Biochemist: The target is a UspA domain-containing protein from Nostocales: MFNKILVAVNNTEVGKQVFEKAVSLAVATNAELLLLHVISPFDDDYLGASALDTQNAYGTTQVHSVEHYMGQWNNLKQEGIDFLTLLTNQAIAKGVTADFTQELGEPSRLICEIARSWNADLIILGRRGLHGLSEFLLGSVSNYVLHHAPCSVLTVQGISTTTPDTPVTLR

The starting design is a 79-residue minibinder: SEEALNRELSKLFDKAIDEVREARRAGDKRKTPIYINKRYARQLVKDLERAGVKSPEEIEEAFLRFVFIFKQKAKAQLN

A model of the two together, with the target as the first chain:
């Protein structure tokens, strides 16, 4: 029986699927749920999706460009907090004792460190659905966690939204 | 002095960019721009700690500024 569940989430469809599985299990087992979101300035997801990259290409001083990236970083941090708050409130509405934390760093090590310090007895994390037959290959995050976790690990395989009616190049 | 620190930081950026160019020329796919940025950003943190900087907020800001400046320079020089 699980009592303290750590779930690693992000603001994606897969991340929501991971969260939903974690809430269902927490309800069924009366477990506490801690939502963890790890952010890193090295990932392109935090910086490469910004429209400001196309606006910063010309005439921007080094100080100005850095201030734009710092501002984008702060927006991404706040978006993550808002996302975590929404999910945590949804879990609480279903009767789960839930809380969240957002951490700056490397996800695979942080997941294991938080699980250890919070005394988690289960880690739940997503596994990217990869193209074709590569889905049995774990991402570097889930592979590291499976080998170093201080407790049981549950991987949730995400389902990509690739329907016949949807163009290959999604917006 | 603050000017001497800025010169050392600039040298650290130049070394990092040179290492990216060398890795590309040698075909060393392990030394990606992200890998090199991360390693030099960690070096900056160590150097600040050795210099006696104690504020976690100051160290974090310097770390993030290095990461973002490096990304900008690498994008401009490797694209």
């Amino acid at each position: 029986m699980f009592n303290k569940i750590l779930v690693a989430v992000n603001n994606t469809e897969v991340g929501k699927q991971v969260f939903e599985k974690a809430v269902s299990l927490a309800v069924a087992t009366n477990a506490e749920l801690l939502l963890l979101h790890v952010i890193s300035p090295f990932d392109d997801d935090y910086l490469g999706a910004s429209a400001l990259d196309t606006q910063n290409a010309y005439g921007t001083t080094q100080v100005h460009s850095v201030e734009h990236y710092m501002g984008q970083w702060n927006n991404l941090k706040q978006e993550g907090i808002d996302f975590l708050t929404l999910l945590t409130n949804q879990a609480i509405a279903k009767g789960v004792t839930a809380d969240f934390t957002q951490e700056l760093g490397e996800p695979s090590r942080l997941i294991c460190e938080i699980a250890r310090s919070w005394n988690a007895d289960l880690i739940i994390l997503g596994r990217r659905g990869l193209h074709g037959l590569s889905e049995f290959l774990l991402g570097s995050v889930s592979n590291y966690v499976l080998h170093h976790a201080p407790c049981s690990v549950l991987t949730v395989q995400g389902i990509s939204t690739t329907t016949p009616d949807t163009p290959v190049t999604l917006r | 002095s603050e000017e001497a620190l800025n010169r050392e930081l600039s040298k650290l950026f130049d070394k990092a960019i040179d290492e990216v160019r060398e890795a590309r020329r040698a075909g060393d796919k392990r030394k990606t721009p992200i890998y090199i940025n991360k390693r030099y950003a960690r070096q900056l943190v160590k150097d600040l700690e050795r210099a006696g900087v104690k504020s976690p907020e100051e160290i974090e800001e310097a770390f993030l500024r290095f990461v973002f400046i490096f990304k900008q320079k690498a994008k401009a020089q490797l694209n």

What does the site look like?

Structural biologist: The target offers hydrophobic side chains from helices (V66, Y69, M70, W73), a loop (P41, F42) and a strand (L104), along with charged D44, D53, E67, K77 and E106. All the structures and changes in binding here are computed, not measured. Substitutions are always in the binder, and I flag target residues as such.

Biochemist: Each round is compared with the incumbent, the best design so far. What does K38→E do in helix 2?

Structural biologist: Predicted affinity is about the same, so the start stays. This reverses a charge, but neither design is placed reliably on the target, so I cannot assign either side chain a partner.

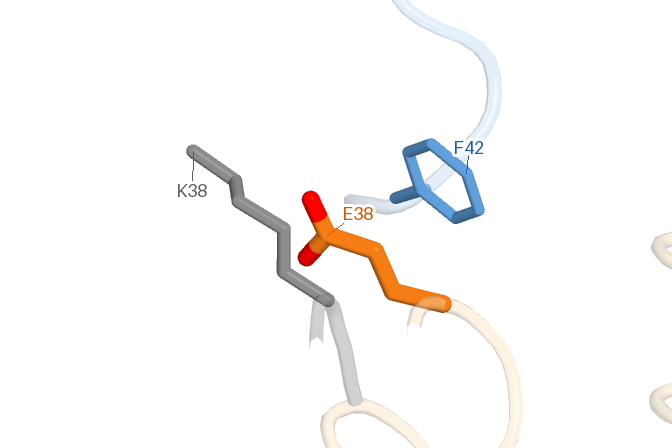
K38→E near target F42, with the old side chain gray, the new one orange and target residues blue. Only one of the repeated predictions is pictured each time, with dashes for its possible hydrogen bonds; only those that persist from model to model count as bonds in the text.

Biochemist: What about F68→Y/K71→I, in helix 3?

Structural biologist: The pair lowers predicted affinity. One substitution adds a hydroxyl to a ring and the other removes a positive charge, but without a trustworthy pose I cannot say which matters.

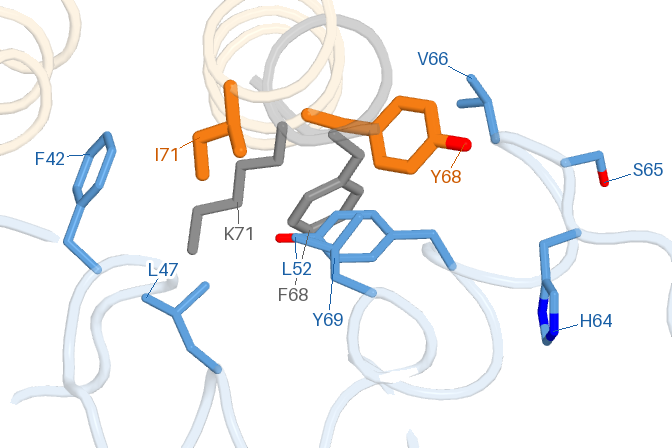
F68→Y/K71→I, with target residues including F42, L47 and Y69.

Biochemist: And F68→V alone?

Structural biologist: Predicted affinity is lower. The placement remains uncertain, though this single substitution suggests that a small, branched side chain cannot replace the large ring.

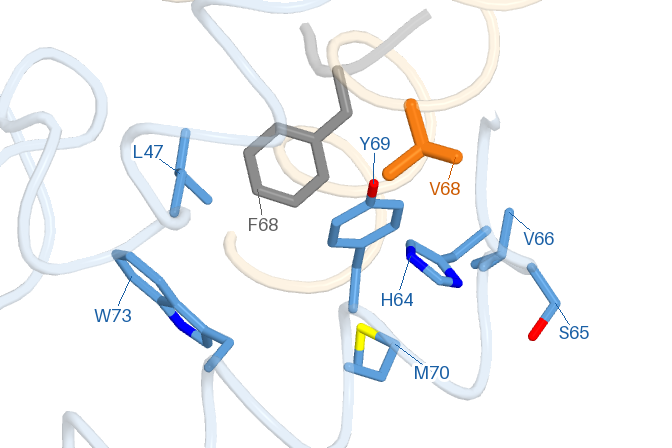
F68→V, with target residues including Y69, M70 and W73.

Biochemist: How does A4→E/E61→D/F63→Y fare?

Structural biologist: It has lower predicted affinity. Helix 1 gains an acid, while helix 3 gets a shorter acid and an extra hydroxyl. There are no dependable contacts to explain the loss.

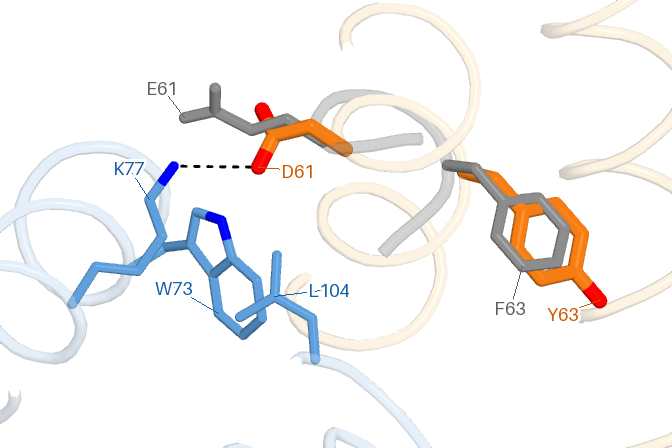
F63→Y/E61→D with target W73, K77 and L104, the old binder overlaid on the new pose.

Biochemist: What happens with I34→M/L64→A?

Structural biologist: Modelled affinity is lower, and the start remains the incumbent. Methionine is more flexible at 34 in helix 2, and alanine removes hydrophobic bulk from helix 3. Either could matter, since the pose is still unresolved.

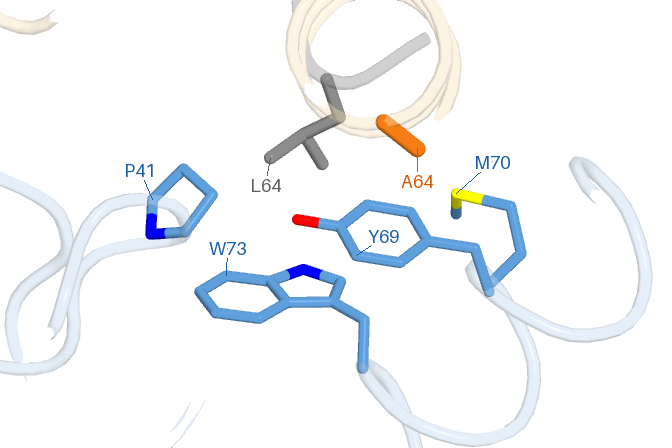
L64→A, with target P41, Y69, M70 and W73.

Biochemist: And L9→W/Q72→M?

Structural biologist: Predicted affinity is far higher, and both are carried forward. There is now a credible pose, with W9 in helix 1 against target M70 and M72 in helix 3 against target Y69. Larger or less polar side chains plausibly cover this hydrophobic surface better, but neither substitution can take the credit alone.

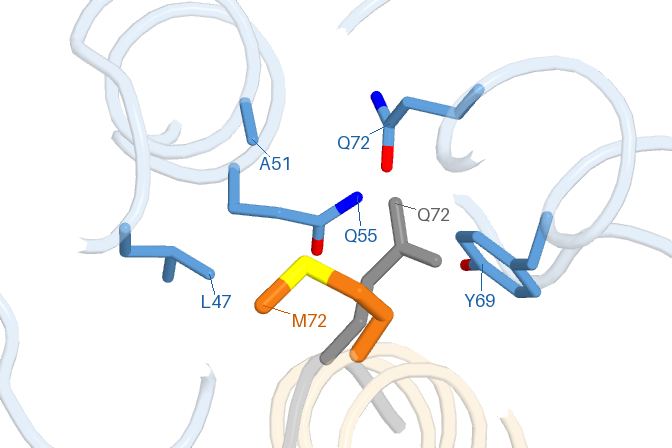
Q72→M with target residues including L47 and Y69, the old binder overlaid on the new pose.

Biochemist: What does F63→Y do by itself on that incumbent?

Structural biologist: It gives higher predicted affinity and is kept. The phenylalanine rests against target F42, whereas the tyrosine only grazes it, so the contacts do not explain the gain. The same substitution was in the losing trio of round four, on a different background, so a group's result need not hold for each member.

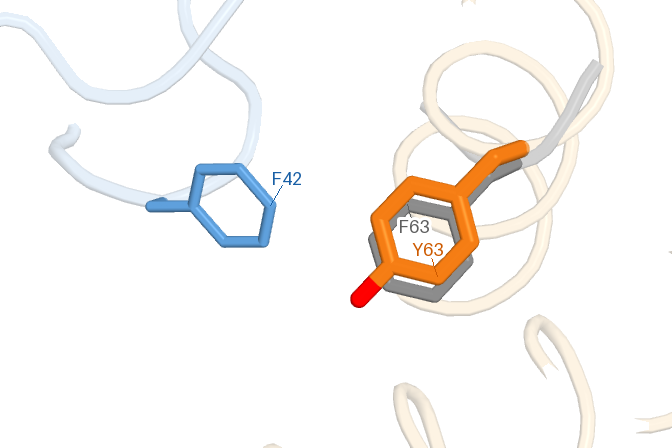
F63→Y beside target F42.

Biochemist: What about Y63→L/F68→Y?

Structural biologist: Predicted affinity is far lower, and the pose becomes unreliable. In the incumbent, Y63 makes little contact, but F68 nestles among target L47, A51, Q72, W73 and L76. A hydroxyl may be costly in that mostly nonpolar pocket, although losing the ring at 63 could contribute.

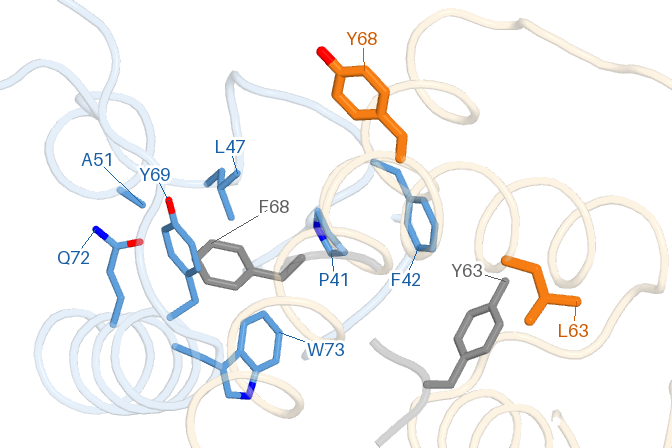
F68→Y/Y63→L overlaid on the earlier pose, with target residues including F42, L47 and W73.

Biochemist: How about F13→A/M72→I?

Structural biologist: Computed affinity comes out much lower. F13 in helix 1 lies against target V66, and alanine has no lasting contact. I72 still meets target Y69 and adds target L52. Elsewhere, binder A76 gains target T54, but binder K73 loses its hydrogen bond to the backbone of target H64. The losses may outweigh the new packing.

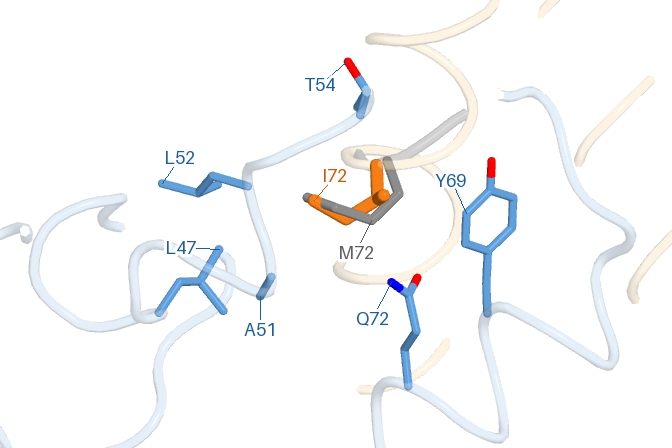
M72→I, with target residues including L52, T54 and Y69.

Biochemist: And F68→Q/K71→Y/K75→R?

Structural biologist: Far lower affinity is predicted, with no dependable placement. Glutamine puts a polar group where F68 filled a pocket, and tyrosine cannot keep the salt bridge from K71 to target D44. K71 also leaned on target L47, while K75 only brushed target L52 and T61. The first two substitutions look the likelier causes, but none is isolated.

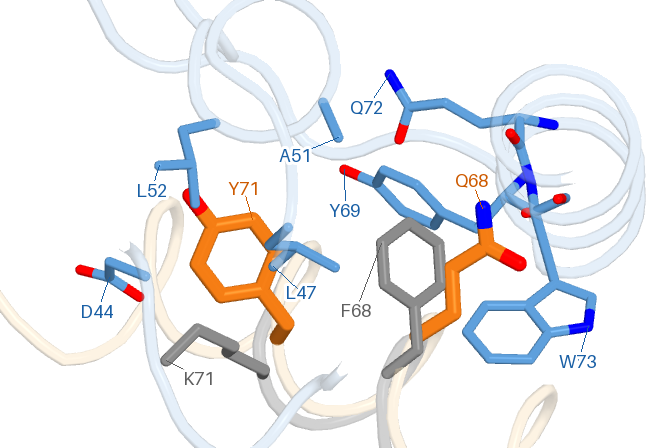
K71→Y/F68→Q overlaid on the earlier pose, with target residues including D44, L47 and W73.

Biochemist: What comes of L64→F/Q77→M?

Structural biologist: Predicted affinity is lower. Either side chain at 64 contacts target P41, F42, W73, L104 and G105, and either at 77 contacts target V63. With the partners unchanged, the contacts offer no explanation, though a rigid ring might fit less comfortably than leucine.

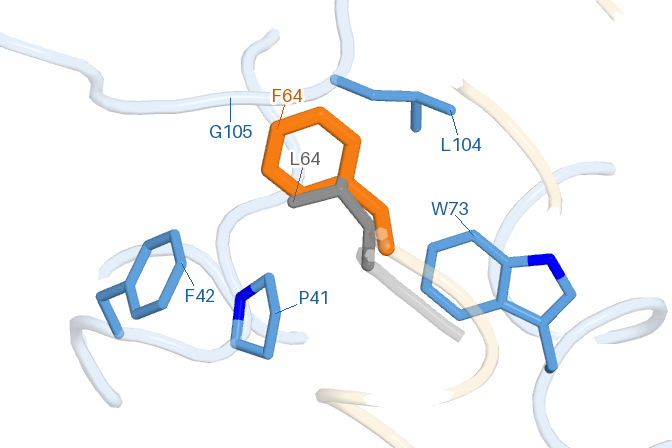
L64→F, with target P41, F42, W73, L104 and G105.

Biochemist: And R65→V/F68→M?

Structural biologist: That pair has far lower predicted affinity. Position 65 still touches target W73. So does M68, but it trades the ring's other partners for target P41 and L52. Binder M72 also gains target L52, yet binder L64, I69 and K73 lose their contacts with target W73, M70 and H64, respectively. I infer that the surrounding interface loosens.

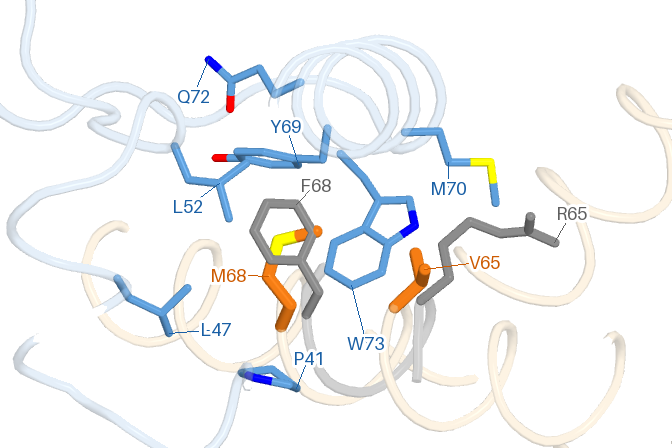
F68→M/R65→V, with target residues including P41, L52 and W73.

Biochemist: What does N6→I/L64→I/M72→I do?

Structural biologist: It lowers predicted affinity. Position 6 loses target E67, position 64 exchanges target F42 and G105 for target M70, and position 72 keeps target Y69 while adding target V63. The pose shifts, taking binder W9 and F13 off their partners and bringing binder R42 near target R109. Lost packing and that like-charge pairing may outweigh gains such as a hydrogen bond from binder E60 to target W73.

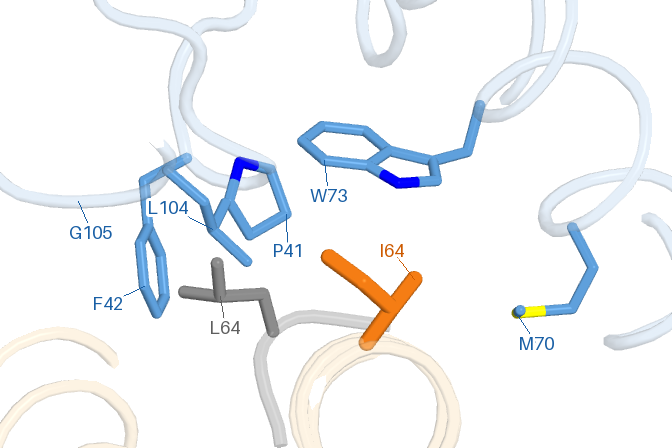
L64→I, with target residues including P41, M70, W73 and L104.

Biochemist: How does E2→L/F13→A/M72→I fare?

Structural biologist: Predicted affinity is higher, and all three are kept. E2 in helix 1 sat near target E67, another acid, while neither L2 nor A13 holds a steady contact. F13→A/M72→I did much worse against this same incumbent, so E2→L makes the difference in this combination, plausibly by relieving repulsion.

The pose also shifts. I72 now meets target S65 and V66 as well as Y69, binder N37 reaches target F42, and binder W9 leaves target M70. Binder E60 lies against target L104 and takes over the salt bridge to target K77 from binder E61, which also loses its hydrogen bond to target W73.

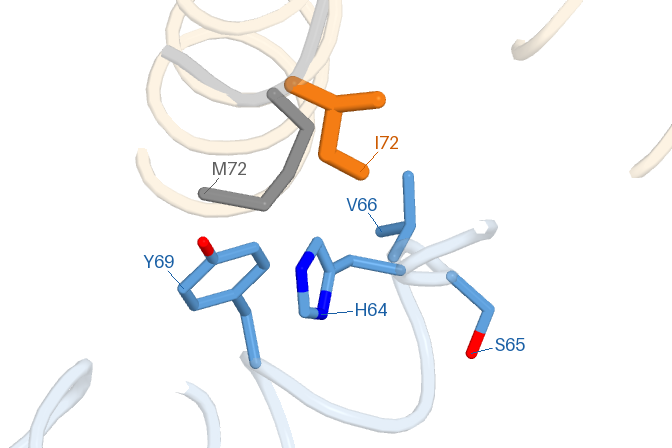
M72→I with target H64, S65, V66 and Y69, the old binder overlaid on the new pose.

Biochemist: And W9→L/R42→N?

Structural biologist: Higher affinity is predicted, making this the incumbent. Neither tryptophan nor the restored leucine at 9 steadily engages the target. R42 in helix 2 packed against target E106 and formed a salt bridge with it, but also sat near target R109. Asparagine gives up both the attraction and the repulsion. That trade may be favorable, though position 9 could contribute too.

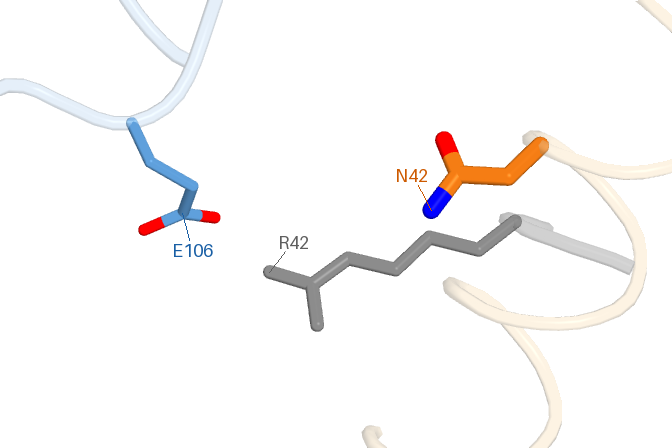
R42→N beside target E106.

Biochemist: Which design is best overall?

Structural biologist: That one, with far higher predicted affinity than the start and a confidently modelled interface. It carries E2→L/F13→A/R42→N/F63→Y/Q72→I: SLEALNRELSKLADKAIDEVREARRAGDKRKTPIYINKRYANQLVKDLERAGVKSPEEIEEAYLRFVFIFKIKAKAQLN

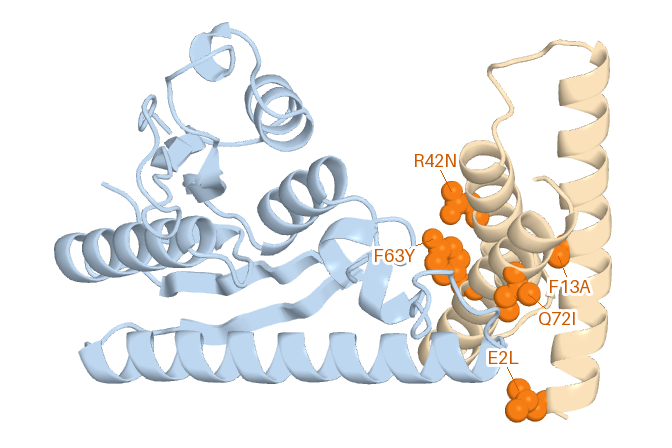
The whole final complex, with the target pale blue, the binder pale orange and side chains that differ from the start as orange spheres.

Biochemist: So what does this target want from a binder?

Structural biologist: The predictions favor a hydrophobic face on helix 3. Leucine at 64 and phenylalanine at 68 share target P41, M70 and W73. Around them, binder V67 covers target P41 and F42, binder Y63 meets target L104, and binder I69 and I72 meet target V66, with I72 also on target Y69. Helix 2 adds N37 and K38 against target F42.

Complementary charges border that face: binder K38, E60, R65 and K75 pair with target E106, K77, E67 and D53, respectively. The predictions also favor uncharged residues at 2 and, less certainly, 42, avoiding like charges near target E67 and R109. They argue against replacing F68 or L64, since every variant that does so has lower predicted affinity, although most carry other substitutions too.